# Tuning an antibody against a DUF1858 protein, one mutation at a time

The target is a DUF1858 domain-containing protein from unclassified Bacillota: MNTISPEDTIYTICNAYPQVIDLLHDFGFTQIKQPMMIQTVGRYMTLKKGCEMRGFDYEELVRLLTSQGLSMEETI

The starting binder is an antibody Fv: VH: EVKLQESGAELVKPGASVKLSCKASGYTFNNHFMDWVKQRPGQGLEWIGNIYPGLDFANYNEKFKNKATLTVDTSSSTAYMQLSSLTSDDSAVYYCARMAKPTPEEEILIMEFWGQGTSVTVSS VL: DIVMTQSQKFMSTSVGDRVSITCKASQNIENYLSWYQQKPGKSPKPLIYWASNRHTGVPDRFTGSRSGTDFTLTISNVQSEDLADYFCEQIFSSTPTFGAGTKLELK

Here is the predicted structure of the unmutated complex.
């Protein structure tokens, strides 16, 4: 089971599951592939915060990730 | 050469607010996190938060989220920190520091350049 | 928060000696540890990143090492200009934290 936490940063998620890079890019996070963006901004950005800043539907992103075998854990 | 020029010392009363500034030069302001650090005598260093100016993206230590507000003015390459509801515990030297940017070859995760510090003294 | 413990508050040494300053993390932080030097009345200055890599311009008498959650800054051939406070910092988590510092004194 491939599991991610809502507190995980984009850096953490993309290092653990490199396939997520293309998923996030195609979902609308087009800056994710710019040089060093994951290693800088990505160290502090979460999926939820990124969706809030860009006006994306976080629940839709979670469903996309789940469809690709990455389940989101509930925050304790 | 990278330079961070912080605003001058502040003497303020309890309950007031103060806004500190950090003017950056010598690099692309929008492309580096700016971190803010508190230092009280004998207490060491505490990370307050950081801001990525190109995205106006701020992150806070939970301890300071109701104390500090980080903003930027990208047209003047200046970072700001507002401290609210000041108490004697807020008396400290406050630094801005520019985070290094990693390269494809190295993860350089360190505050490379520091301002000279701004002393804030809260007195009754 | 991840606690960074520098158990030695003060260390006295002599010019030419070898001194080791320790820093222990409360959990695994991999190599996400940096060392800073701060001289009296001055801003901190970067020394070591990624547990063992010297920042630009740092003399090679400064070395960083890691054993699990224990990190060490070693200063070989101590010079009089090495009088300073030394702080470790972890940036493993999204809330960086610092050790309380170790003051190196020459005697």

The site comprises the target's helical residues Y11, Q31, M37, Q39, T40, V41, R43, Y44, K49 and M53, along with M36 and M45 in loops. Antibody residues are labelled HC for the heavy chain or LC for the light chain, and are numbered sequentially along each sequence. Residues with neither label belong to the target.

At the start, CDR-H1 and CDR-H2 gather around V41 and Y44, CDR-H3 meets M36, T40 and R43, and LC Y32 hydrogen-bonds to Y11. Each round tests a mutation against the baseline, the best design so far. Every structure and binding outcome here comes from computation, not measurement.

## Round 1: HC Y52->L

HC Y52 in CDR-H2 rests against V41, and the mutation replaces its aromatic ring with a smaller, branched side chain. Computed binding goes down sharply, and the starting design remains the baseline.

The mutant cannot be placed reliably on the target, so its contacts are unknown. Leucine is hydrophobic too, which suggests that the size or shape of tyrosine matters here.

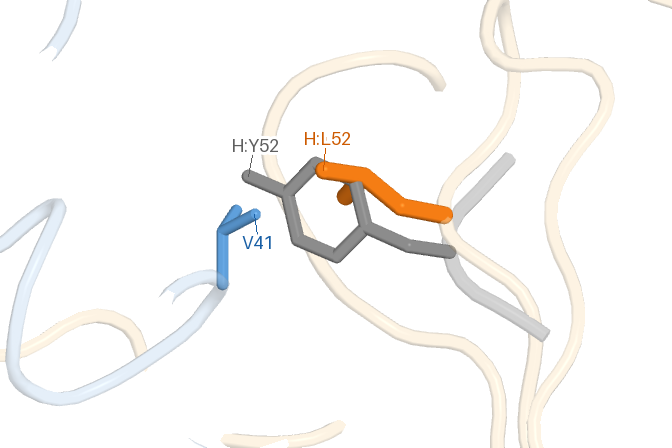
HC Y52->L beside target V41, with the old side chain in gray, the new one in orange and the target in blue. These views use one predicted model apiece and draw its polar contacts as dashes; some don't hold up in repeat predictions, and the text doesn't count them.

## Round 2: HC F57->Y

HC F57, also in CDR-H2, lies across V41, Y44, M45, K49 and M53. Tyrosine adds a hydroxyl to its ring. The mutation is predicted to be harmful and is dropped.

No dependable binding pose emerges to explain the loss. One possibility is that a polar tip fits poorly on this largely nonpolar patch.

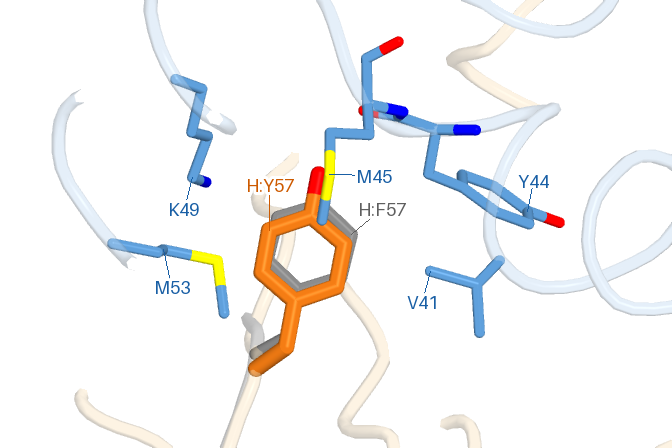
HC F57->Y with target V41, Y44, M45, K49 and M53.

## Round 3: HC M99->Q

HC M99 in CDR-H3 has no consistent contact with the target. Glutamine is similar in length but ends in a polar amide. Computed binding goes up, and HC Q99 enters the baseline.

The glutamine hydrogen-bonds to Y44. Elsewhere, the backbone of LC I91 gains a hydrogen bond to R43, while HC E107 loses its salt bridge to that arginine. Giving Y44 another polar partner probably helps, though the rearrangement at R43 may also contribute.

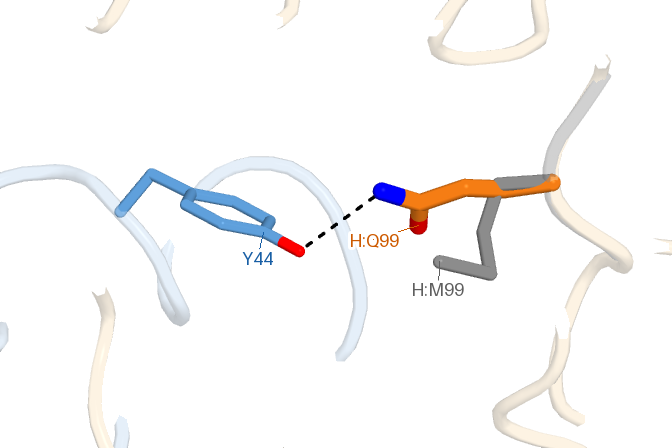
HC M99->Q next to target Y44.

## Round 4: HC F57->L

Leucine keeps HC position 57 hydrophobic but removes the ring that spans V41, Y44, M45, K49 and M53. This variant is expected to be a much weaker binder, so phenylalanine stays.

Its placement is too uncertain to read contacts from. Since leucine costs more than tyrosine did on the earlier baseline, the patch may need a broad, flat ring to cover it.

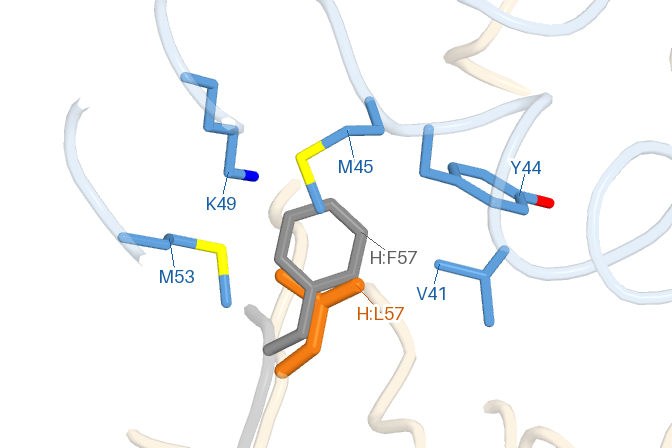
HC F57->L among target V41, Y44, M45, K49 and M53.

## Round 5: HC L109->Y

HC L109 in CDR-H3 leans on R43, and tyrosine puts a larger, aromatic group there. The change is predicted to be helpful and is carried forward.

HC Y109 still sits against R43. HC W47 now touches Y44, and a hydrogen bond from HC E107 to Y11 disappears. Aromatic faces pair well with the flat, positively charged end of arginine, a plausible source of the gain.

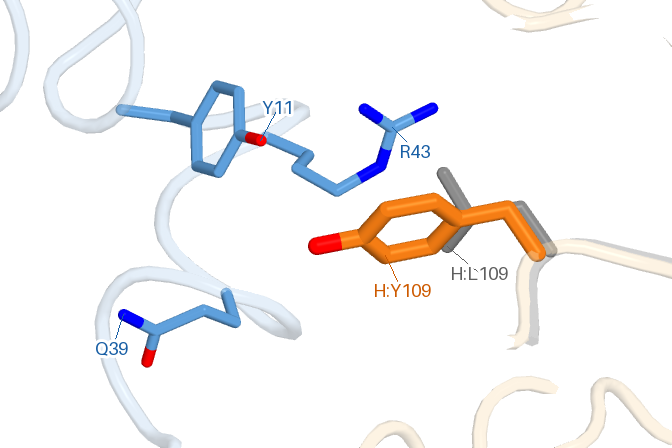
HC L109->Y with target Y11, Q39 and R43.

## Round 6: HC N59->W

HC N59 in CDR-H2 touches Y44. With bulky tryptophan in its place, computed binding goes down, and the baseline keeps asparagine.

The tryptophan reaches V41, Y44 and M45 and hydrogen-bonds to the Y44 backbone, while LC S94 also meets Y44. However, HC F57 loses its hold on V41 and Y44, and HC W47 leaves Y44. The new ring seems to compete with its neighbours for the same surface, a reason to look beyond the mutated residue when judging a change.

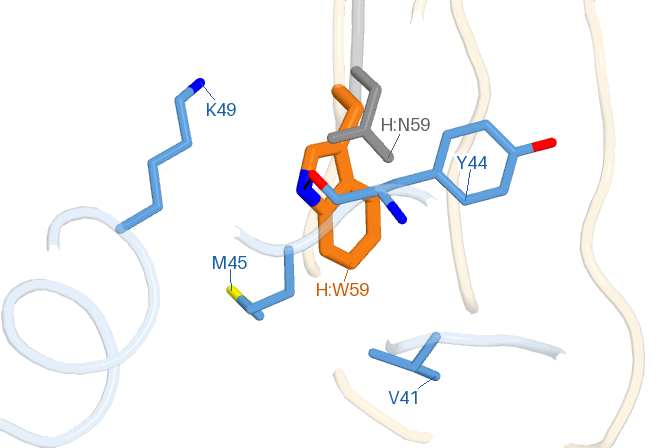
HC N59->W with target V41, Y44, M45 and K49.

## Round 7: LC P96->H

LC P96 in CDR-L3 only grazes Y44. Histidine offers a longer reach and a ring that can form hydrogen bonds. The result is expected to be a stronger binder and becomes the baseline.

LC H96 both presses against Y44 and hydrogen-bonds to it. LC S94 gains contact with Y44 as HC W47 loses it, and HC P102 parts from Q39. Histidine likely suits the dual character of the target's tyrosine, which is both aromatic and polar.

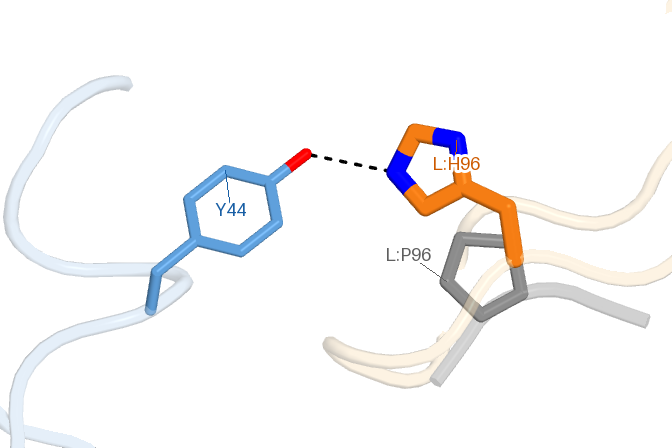
LC P96->H next to target Y44.

## Round 8: HC P104->G

HC P104 in CDR-H3 lies against M36. Glycine removes the side chain and frees the backbone. The mutation is predicted to be harmless but brings no gain, so it is not kept.

The glycine makes no lasting target contact, while HC P102 regains Q39. Either the M36 contact is worth little, or the restored contact makes up for it.

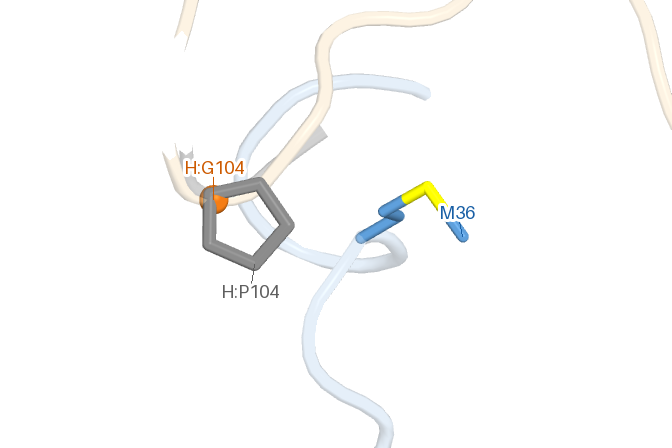
HC P104->G beside target M36.

## Round 9: HC F57->Y

This mutation returns on a baseline that now carries HC Q99, HC Y109 and LC H96, with HC F57 still covering V41, Y44, M45, K49 and M53. Computed binding again goes down, and the mutation is discarded.

This time the contacts can be read. Tyrosine hydrogen-bonds to the Y44 backbone and retains the rest of the patch except V41. Satisfying the hydroxyl may pull the ring away from that valine, at a cost the new bond does not repay.

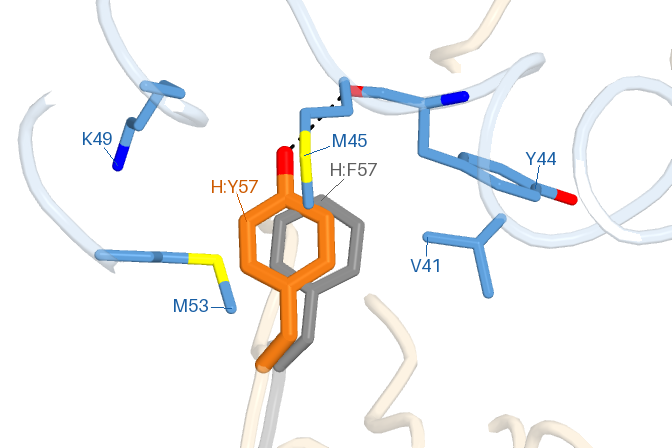
HC F57->Y amid target V41, Y44, M45, K49 and M53.

## Round 10: HC Y109->F

HC Y109 rests on R43, and phenylalanine removes only its hydroxyl. Computed binding holds about steady, so tyrosine stays in the baseline.

Phenylalanine contacts R43 as well. The comparison suggests that the gain in round 5 comes from the ring, with little help from the hydroxyl.

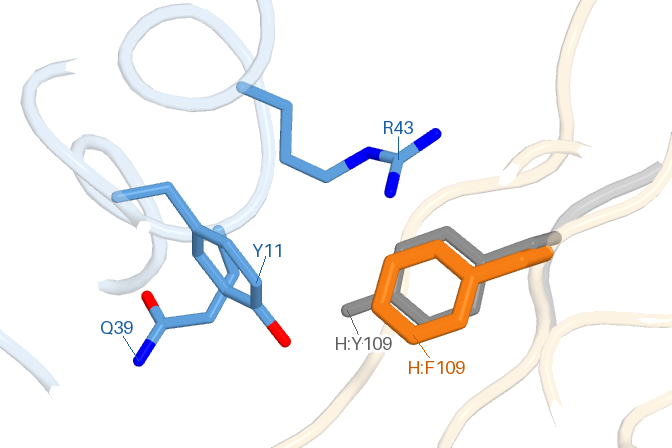
HC Y109->F with target Y11, Q39 and R43.

## Round 11: LC F92->R

LC F92 in CDR-L3 makes only glancing contact with R43. Arginine trades its ring for a flexible, positive side chain. The variant is expected to bind about as well as the baseline and is not adopted.

LC R92 merely brushes T12. Neither side chain engages the target closely, which probably explains why so large a chemical change matters so little.

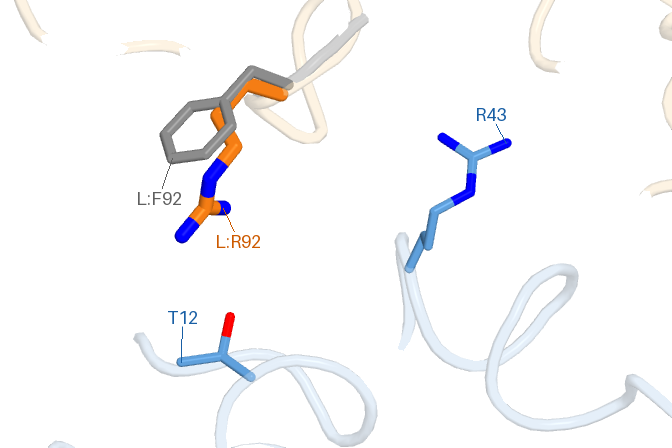
LC F92->R near target T12 and R43.

## Round 12: HC D56->R

HC D56 in CDR-H2 just reaches M53, and arginine reverses its charge. The swap is predicted to be harmless, with no benefit, and the baseline stands.

The arginine finds no stable partner on the target. This position appears to lie at the rim of the interface, where either charge is tolerated.

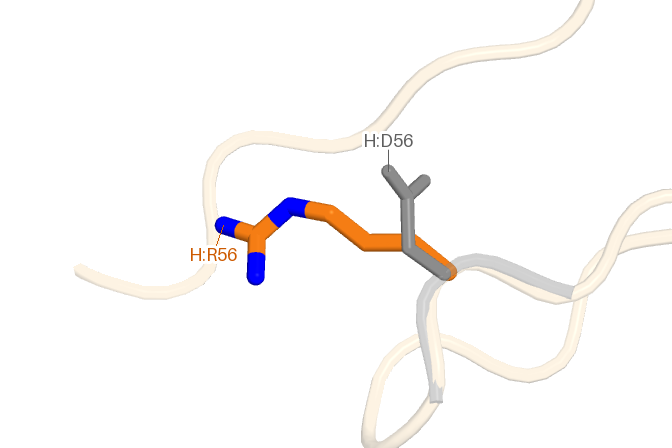
HC D56->R, with no target residue near enough to be drawn.

## Round 13: LC S94->D

LC S94 in CDR-L3 has been touching Y44 since round 7. Aspartate is somewhat larger and negatively charged. This design is expected to be a weaker binder, so serine is retained.

Aspartate still touches Y44, and the contacts do not explain the drop. It may be costly to shield a carboxylate partly from water without giving it a positive partner.

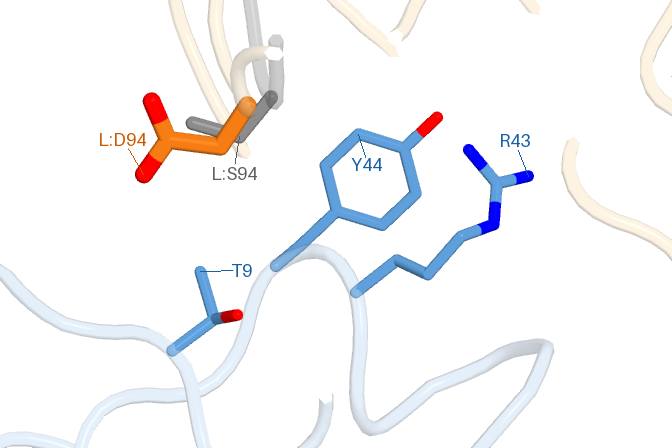
LC S94->D with target T9, R43 and Y44.

## Round 14: HC Y109->E

The ring of HC Y109 lies against R43, and glutamate replaces it with a charge opposite to the arginine's. Computed binding goes down, leaving the baseline unchanged.

Glutamate does contact R43 and forms a salt bridge with it, while HC K101 loses touch with T40. A salt bridge has to repay the cost of stripping water from both charges. Taken with the leucine and phenylalanine results, this suggests that an aromatic face serves R43 better from this position.

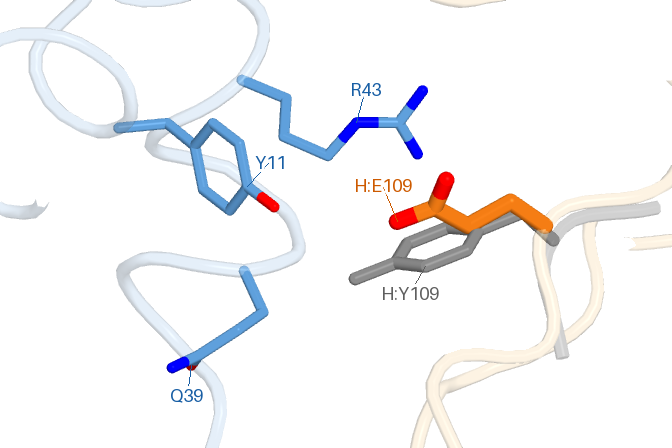
HC Y109->E with target Y11, Q39 and R43.

## Round 15: HC F57->S

Serine puts a small, polar group where HC F57 meets V41, Y44, M45, K49 and M53. The mutation is predicted to be very harmful and is set aside.

Of that patch, serine reaches only M53. HC N59 and the backbone of HC A58 gain hydrogen bonds to K49, and HC F33 meets T40, but HC K101 leaves T40 and LC Y32 no longer lies against Y11. The new contacts apparently cannot replace the ring's broad nonpolar coverage.

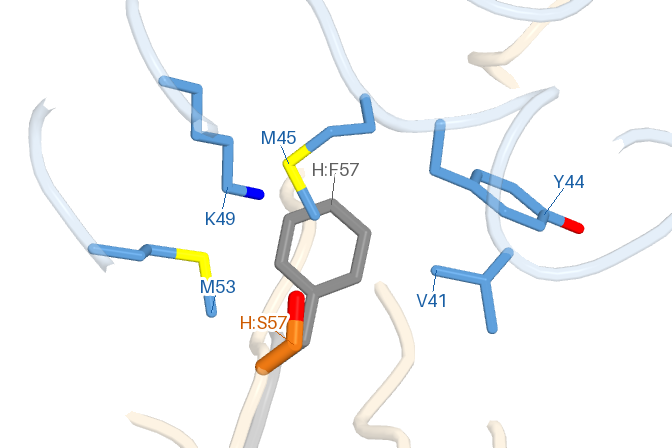
HC F57->S with target V41, Y44, M45, K49 and M53.

## Round 16: HC L55->Y

HC L55 in CDR-H2 sits against V41, and tyrosine extends its reach. Computed binding is essentially unchanged, so leucine stays.

Tyrosine keeps V41 and adds M37. The contacts do not show why this brings no gain, though a flexible methionine may offer little extra grip.

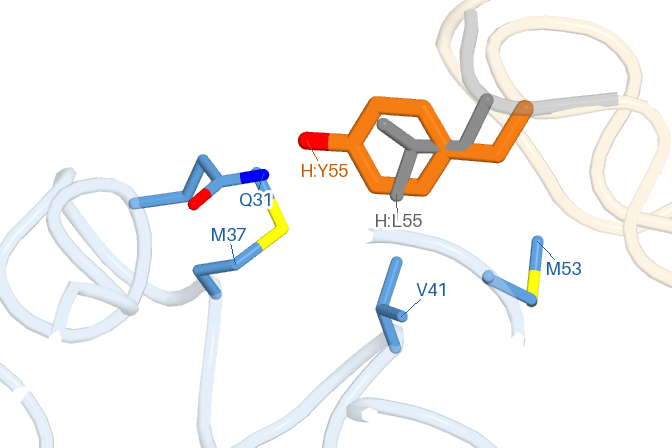
HC L55->Y with target Q31, M37, V41 and M53.

## The resulting design

The best design carries HC M99->Q / HC L109->Y / LC P96->H: VH: EVKLQESGAELVKPGASVKLSCKASGYTFNNHFMDWVKQRPGQGLEWIGNIYPGLDFANYNEKFKNKATLTVDTSSSTAYMQLSSLTSDDSAVYYCARQAKPTPEEEIYIMEFWGQGTSVTVSS VL: DIVMTQSQKFMSTSVGDRVSITCKASQNIENYLSWYQQKPGKSPKPLIYWASNRHTGVPDRFTGSRSGTDFTLTISNVQSEDLADYFCEQIFSSTHTFGAGTKLELK

It is expected to be a much stronger binder than the starting antibody, although confidence in its modelled interface is only moderate.

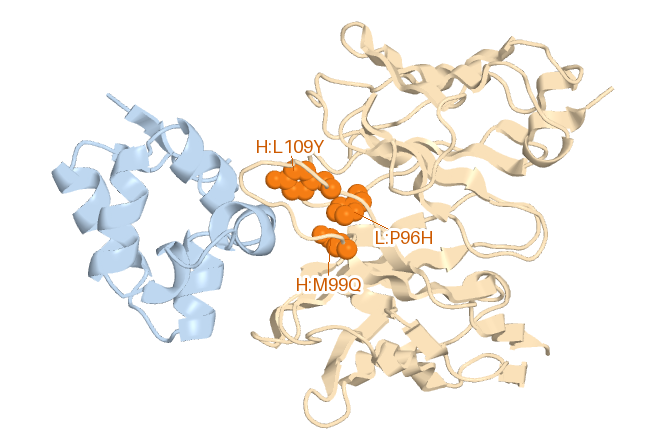
The whole final complex, with the target in pale blue, the binder in pale orange and the side chains that differ from the start as orange spheres.

## What this target wants from a binder

The predictions favor surrounding Y44 with both close packing and hydrogen bonds. HC Q99 and LC H96 join HC N50 as its polar partners, while HC F33, HC F57, HC N59 and LC S94 lie against it.

On the patch around V41, M45 and M53, they favor phenylalanine at HC 57. Tyrosine there lowers computed binding, and leucine or serine lowers it greatly. HC 52, beside V41, likewise fares far better as tyrosine than as leucine. Against R43, the modelled preference is for an aromatic ring at HC 109, either tyrosine or phenylalanine.

The substitutions tried at HC 55, HC 56, HC 104 and LC 92 make little predicted difference, so these positions seem to allow some freedom. The changes to avoid are removing the rings at HC 52 and HC 57, crowding HC F57 with tryptophan at HC 59, and placing an acidic side chain at LC 94 or HC 109. In these models, a new hydrogen bond or salt bridge does not pay when it comes at the expense of well-placed aromatic packing.